# Editing a nanobody against an MntA antitoxin

The target is an MntA family adenylyltransferase antitoxin from a Paenibacillus type VII toxin-antitoxin system. The site spans a helical face and a neighbouring strand, mixing charged and hydrophobic side chains.

Target sequence: MLLDPSIRQHFMRTASEHRNVRRVFLFGSRAKGDADERSDIDLAVEAPEADEREWLEIMHQLEDFETLLAMDIIRLDEASSSLREVIYKEGQIVYEQPKGETKPDELRQRDHAVKGSD

Starting nanobody: QVQLQESGGGLVQAGGSLRLSCAASGTTFNIRVMGWYRQAPGKERELVASISSGGSTSYADSVKGRFTISRDNAKNTVYLQMNSLKPEDTAVYYCAVAQLLPYRPGSWKSYWGQGTQVTVSS

Modelled complex:
Amino acid sequence: MLLDPSIRQHFMRTASEHRNVRRVFLFGSRAKGDADERSDIDLAVEAPEADEREWLEIMHQLEDFETLLAMDIIRLDEASSSLREVIYKEGQIVYEQPKGETKPDELRQRDHAVKGSD
Amino acid sequence: QVQLQESGGGLVQAGGSLRLSCAASGTTFNIRVMGWYRQAPGKERELVASISSGGSTSYADSVKGRFTISRDNAKNTVYLQMNSLKPEDTAVYYCAVAQLLPYRPGSWKSYWGQGTQVTVSS
């Protein structure tokens, strides 16, 4: 995976702040080793349960990094089946949500007040 | 590329109203979601309202009933009508959009503007 550690850490940190982000893949030339330093950053985000409001927030936060590189973001659940197959075979995981574990303090009742749902 | 230009900010007394506007220009096809963020000094940026191209809206709890988002798809412009303003609404307000790109299913791009200051005096 050809990805600057500071950018990679930014993606991991950002994704970990969204419960509805399951995985983030790097794909394209950077994942295949065909990239150089100027290549675009191709990301695929697995967030099938995010609504349009949360999706805007996820994209905004991922892109909120000072860089000259273009970032191309694919929402994985909206991608074609052929593109998903490429991402699964050739992509590299940047972030994967921990499975089956509940952090002690993240189970508390904050954010239970989802009132005036839209 | 999409460029965003906000306008309509300013100084207003508590209880007053302002209307923010944001015009999108450039390659403006498939702008699926438009919205308004705000950021007060020392606070994290907050998405206060969003509207889809089909007119579906969403609001932060802190502004429900006071703020109304709308869009004019023909002008690629989003508006935020802010009524019953409070000092805690003081912030820089940023327009933001999410664009679905036509070349590859599931490909998205977001943009946001330079911001416009809203100051609500007590």

Nothing here is measured; every structure and outcome is predicted. Residues are numbered sequentially along each chain, not by an antibody scheme, and belong to the nanobody unless marked as the target's. Each round edits the reference, the best design so far.

## Round 1: S56→N, S107→M, W108→F

Problem: Do these replacements send predicted binding up, down, or leave it flat?

Solution: Up, and all three enter the reference. In CDR3, S107 only grazes the target strand, whereas the longer M107 rests against target D72 and I74. F108 keeps tryptophan's packing against target W55, M59 and E78, loses its hydrogen bond to E78 and adds contact with target R75. Position 56 in CDR2 has no steady contact either way. Better packing may explain the gain, but no single replacement can be credited.

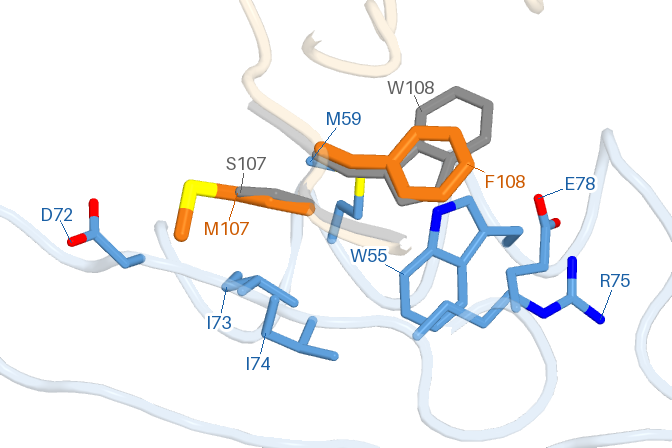
W108→F and S107→M near target W55, M59, D72 and I74, with old side chains gray, new ones orange and target residues blue. In every panel, a dashed line is a polar contact in that particular model; the text follows the consensus of the predictions, so the two can differ.

## Round 2: V33→A, S50→L, S58→N

Problem: Plainly, does this trio help or harm predicted binding?

Solution: It harms it greatly. In the reference, V33 in CDR1 lies against target E52 and L56, while in CDR2 S58 contacts target R53 and S50 brushes it. The variant cannot be placed reliably. Lost packing or crowding could be responsible.

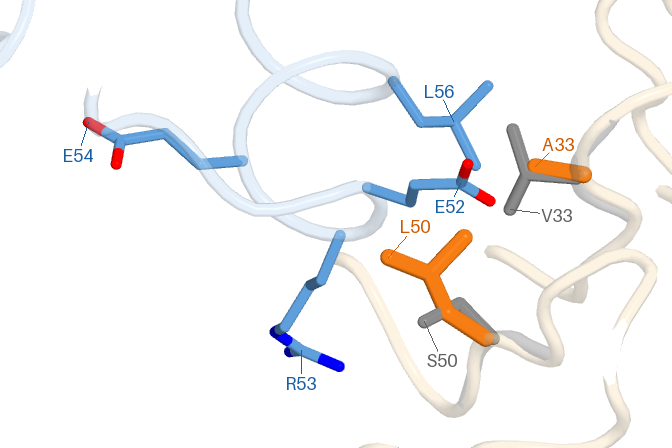
V33→A and S50→L overlaid on the reference pose, near target E52, R53 and L56.

## Round 3: K109→F

Problem: True or false: K109→F strengthens predicted binding?

Solution: False; modelled binding gets much weaker. K109 in CDR3 forms a salt bridge with target D72. Phenylalanine cannot supply that charge, which may be why no dependable complex emerges.

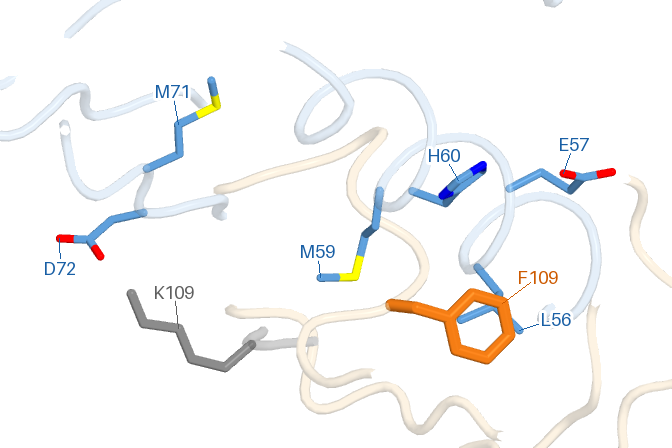
K109→F overlaid on the reference pose, near target M71 and D72.

## Round 4: R32→Q

Problem: Is R32→Q predicted to make the binder less effective?

Solution: Yes, far less. R32 in CDR1 forms salt bridges with target E52 and E78, whereas neutral glutamine merely skims E78. L47 and P105 also lose contacts. These two acids appear to need a positive partner.

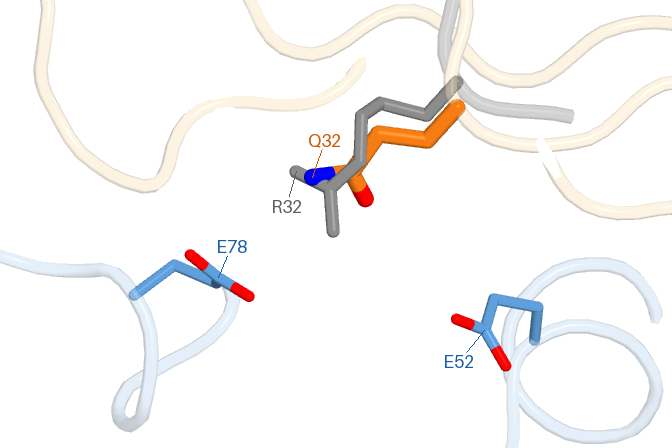
R32→Q beside target E52 and E78.

## Round 5: V33→K

Problem: Up, down, or flat: how does V33→K affect computed binding?

Solution: Sharply down. Valine fits against target E52 and L56, while the lysine variant has no convincing placement. Despite the nearby acid, this spot probably suits a compact hydrophobic group better than a long, charged one.

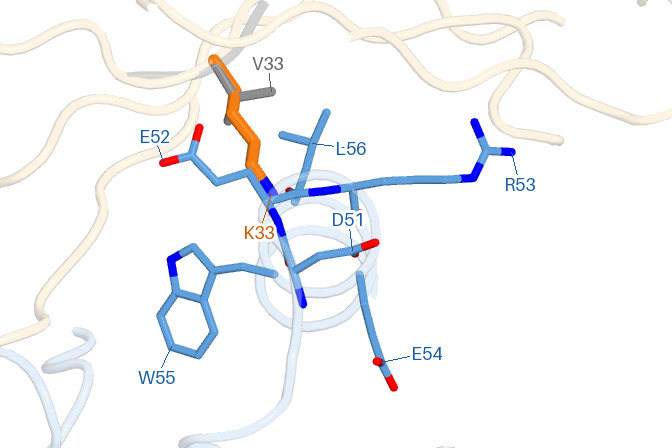
V33→K overlaid on the reference pose, near target E52 and L56.

## Round 6: T28→I, F29→D, G54→D

Problem: Do these replacements help or harm expected binding?

Solution: They help greatly, and all three carry forward. Positions 28 and 29 in CDR1 and 54 in CDR2 make no steady target contact before or after, and L47 and P105 actually lose contacts. The interface does not explain this gain.

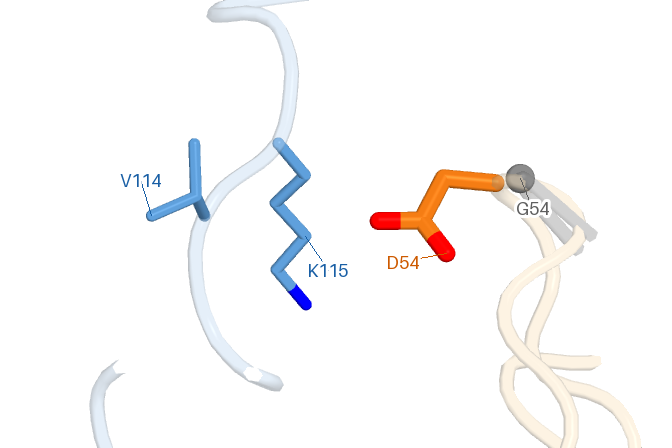
G54→D near target V114 and K115, with the old binder overlaid on the new pose.

## Round 7: N56→Q

Problem: True or false: N56→Q strengthens modelled binding?

Solution: False; the prediction is essentially unchanged, and N56 stays. Neither amide steadily engages the target from this CDR2 position. Elsewhere, P105 gains contact with target S80, while R32 approaches the like-charged target R75.

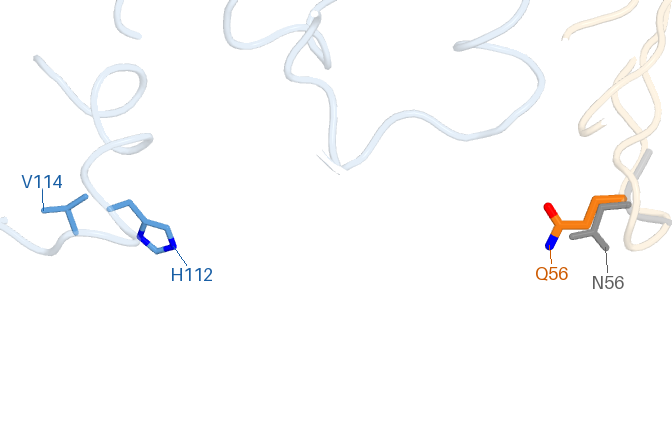
N56→Q with target H112 and V114.

## Round 8: R32→Y, D54→Y, F108→H

Problem: Is this combination expected to leave the binder less effective?

Solution: Yes, much less. No reliable complex is found. Tyrosine lacks the charge behind R32's salt bridges, and histidine is more polar than the F108 ring lying against target W55 and M59. Either could matter, as could changing D54, although it has no steady contact.

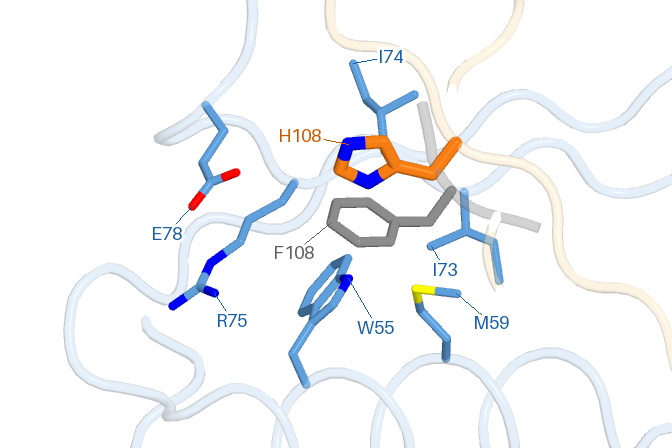
F108→H among target W55, M59, R75 and E78.

## Round 9: F108→L

Problem: With F108→L, is predicted binding up, down, or flat?

Solution: Far down. Phenylalanine nestles among target W55, M59, R75 and E78, but the leucine variant finds no trustworthy position. Hydrophobicity alone seems insufficient; the broad, flat ring probably matters.

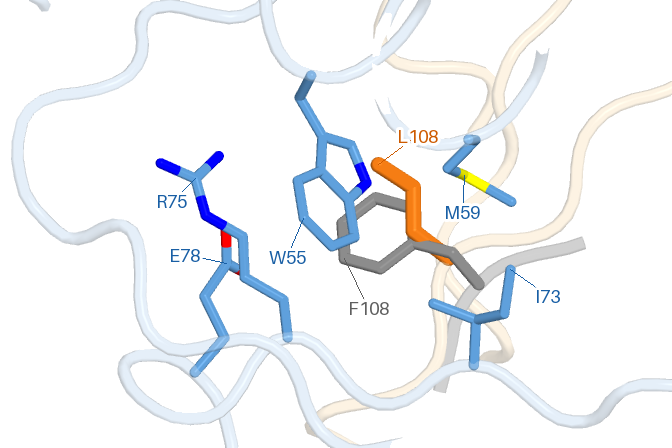
F108→L overlaid on the reference pose, near target W55 and M59.

## Round 10: D54→E, P105→A, F108→L

Problem: Does this set help or harm computed binding?

Solution: It harms it severely, leaving the bound arrangement uncertain. In the reference, D54 has no steady partner and P105 in CDR3 lightly touches the region around target A79. F108→L is already damaging alone and may account for the drop.

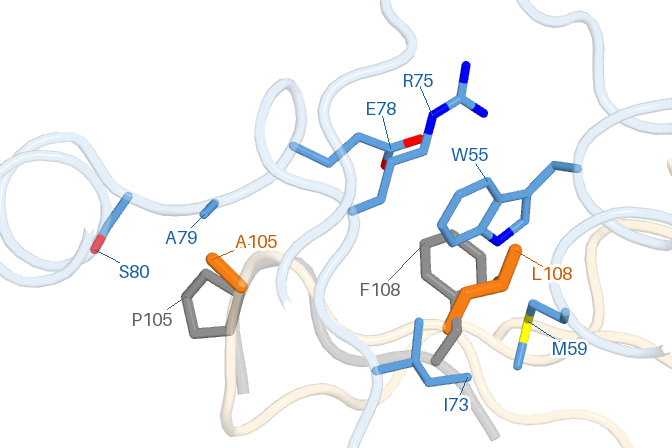
F108→L and P105→A overlaid on the reference pose, near target W55, A79 and S80.

## Round 11: G35→A, S52→Y, S58→Y

Problem: True or false: these replacements strengthen predicted binding?

Solution: False; it becomes much weaker. In CDR2, Y52 keeps serine's contact with target E52 and adds packing and a hydrogen bond to target R53, which position 58 still touches. Position 35 in CDR1 still grazes target L56. Although other contacts form, V33 and Y37 lose some packing and G106 loses a backbone hydrogen bond to target E78. The added bulk may disturb the wider fit.

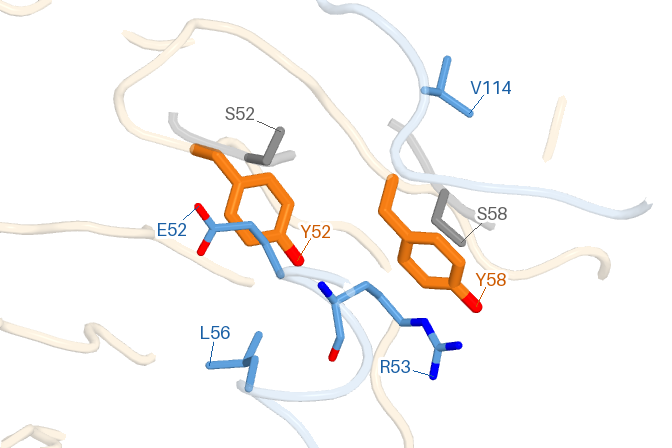
S52→Y and S58→Y beside target E52 and R53.

## Round 12: F108→Y

Problem: Does F108→Y make the binder less effective in the prediction?

Solution: Yes, less effective. Tyrosine preserves the ring's contacts and adds a hydrogen bond to target E78, so the contacts offer no obvious cause. Stripping water from the hydroxyl may cost more than the bond returns.

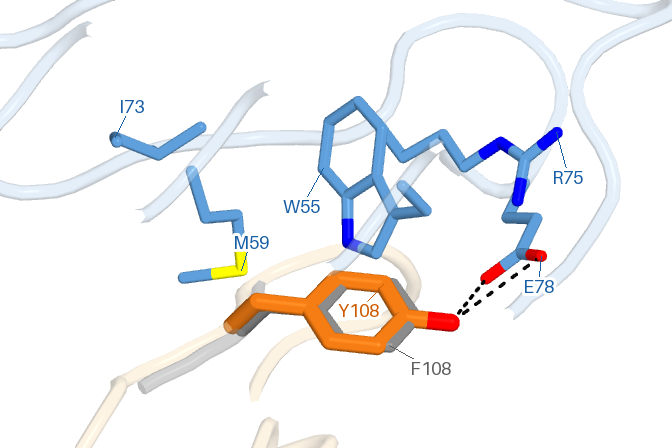
F108→Y among target W55, M59 and E78.

## Round 13: A98→W, G106→Y, F108→I

Problem: Up, down, or flat: where do these replacements take modelled binding?

Solution: Steeply down, with no credible placement. In the reference CDR3, A98 brushes target L56 and M59, and G106 forms backbone hydrogen bonds with target R75 and E78. Large rings could obstruct that close approach, while isoleucine removes the aromatic ring at 108.

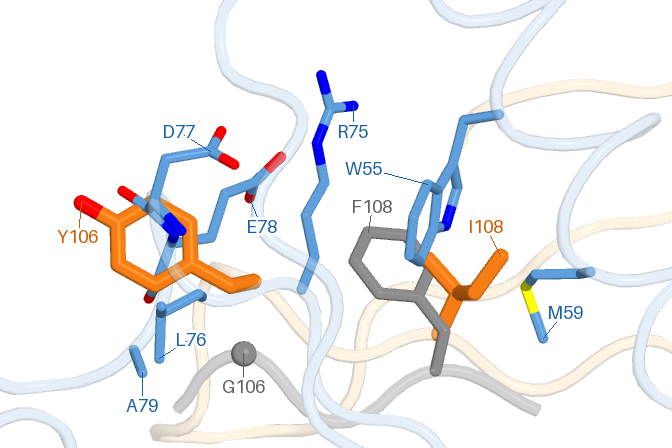
F108→I and G106→Y overlaid on the reference pose, near target W55, R75 and E78.

## Round 14: S110→L

Problem: Does S110→L help or harm predicted binding?

Solution: It helps, and joins the reference. Serine at this CDR3 position hydrogen-bonds to target E63; leucine instead lies across target M59, H60 and E63. S53 also gains a hydrogen bond to target E52. Covering more of the helix probably outweighs the lost polar contact.

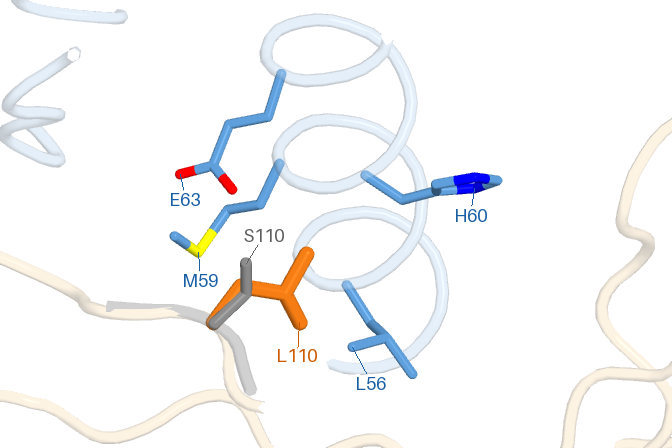
S110→L beside target M59, H60 and E63.

## Round 15: S50→D, A98→G, M107→E

Problem: True or false: this trio strengthens computed binding?

Solution: False; it weakens greatly, and the variant cannot be positioned reliably. S50 and A98 make only glancing contacts in the reference, while M107 leans on target D72 and I74. Glutamate there may repel D72, though its effect is not isolated.

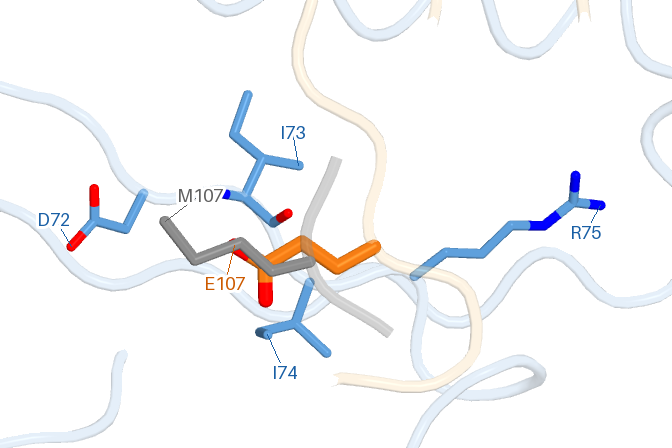
M107→E overlaid on the reference pose, near target D72 and I74.

## Round 16: R32→I, S53→T, G106→N

Problem: Are these replacements predicted to make the binder less effective?

Solution: Yes, far less, and no dependable complex results. Isoleucine cannot form R32's salt bridges, a likely cause given R32→Q. The other replacements might also disturb the backbone hydrogen bonds of S53 and G106.

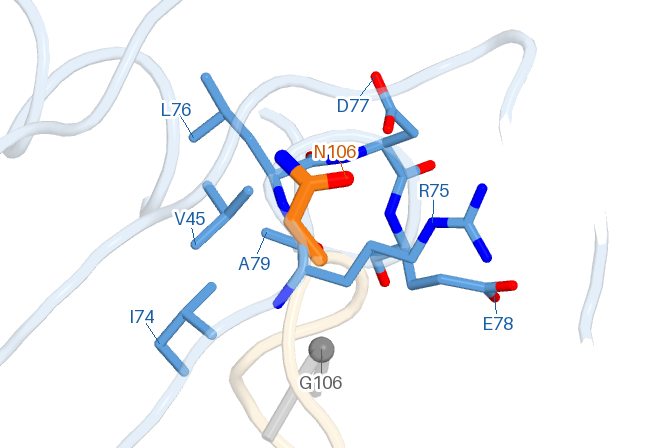
G106→N overlaid on the reference pose, near target R75 and E78.

## The resulting design

The best design combines T28→I, F29→D, G54→D, S56→N, S107→M, W108→F and S110→L. Its predicted binding is far better than the starting nanobody's, and its interface is modelled with confidence.

Final sequence: QVQLQESGGGLVQAGGSLRLSCAASGTIDNIRVMGWYRQAPGKERELVASISSDGNTSYADSVKGRFTISRDNAKNTVYLQMNSLKPEDTAVYYCAVAQLLPYRPGMFKLYWGQGTQVTVSS

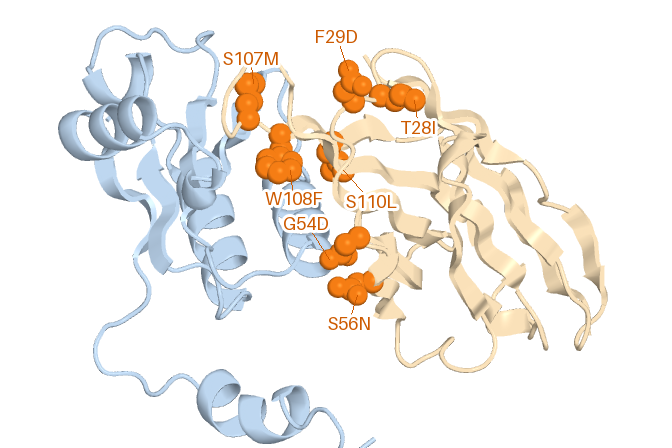
The final complex, with the target pale blue, the binder pale orange and side chains that differ from the start as orange spheres.

## What this target wants

The predictions favor positive charges facing the target's acids: R32 for E52 and E78, and K109 for D72. They favor an aromatic ring at 108 against target W55 and M59, with phenylalanine ahead of tyrosine and far ahead of leucine. Compact valine suits position 33, and leucine at 110 covers the target helix.

G106 supplies backbone hydrogen bonds and M107 covers the target strand, though neither is tested alone. Framework Y37, L47 and W112 add packing. I28, D29 and D54 are favored as a group, for reasons the contacts leave open.

The predictions argue against removing the charge at 32 or 109, placing lysine at 33 or losing the ring at 108. Less certainly, they disfavor bulk at 52, 58 and 106, and an acid at 107. An extra hydrogen bond alone does not ensure better predicted binding.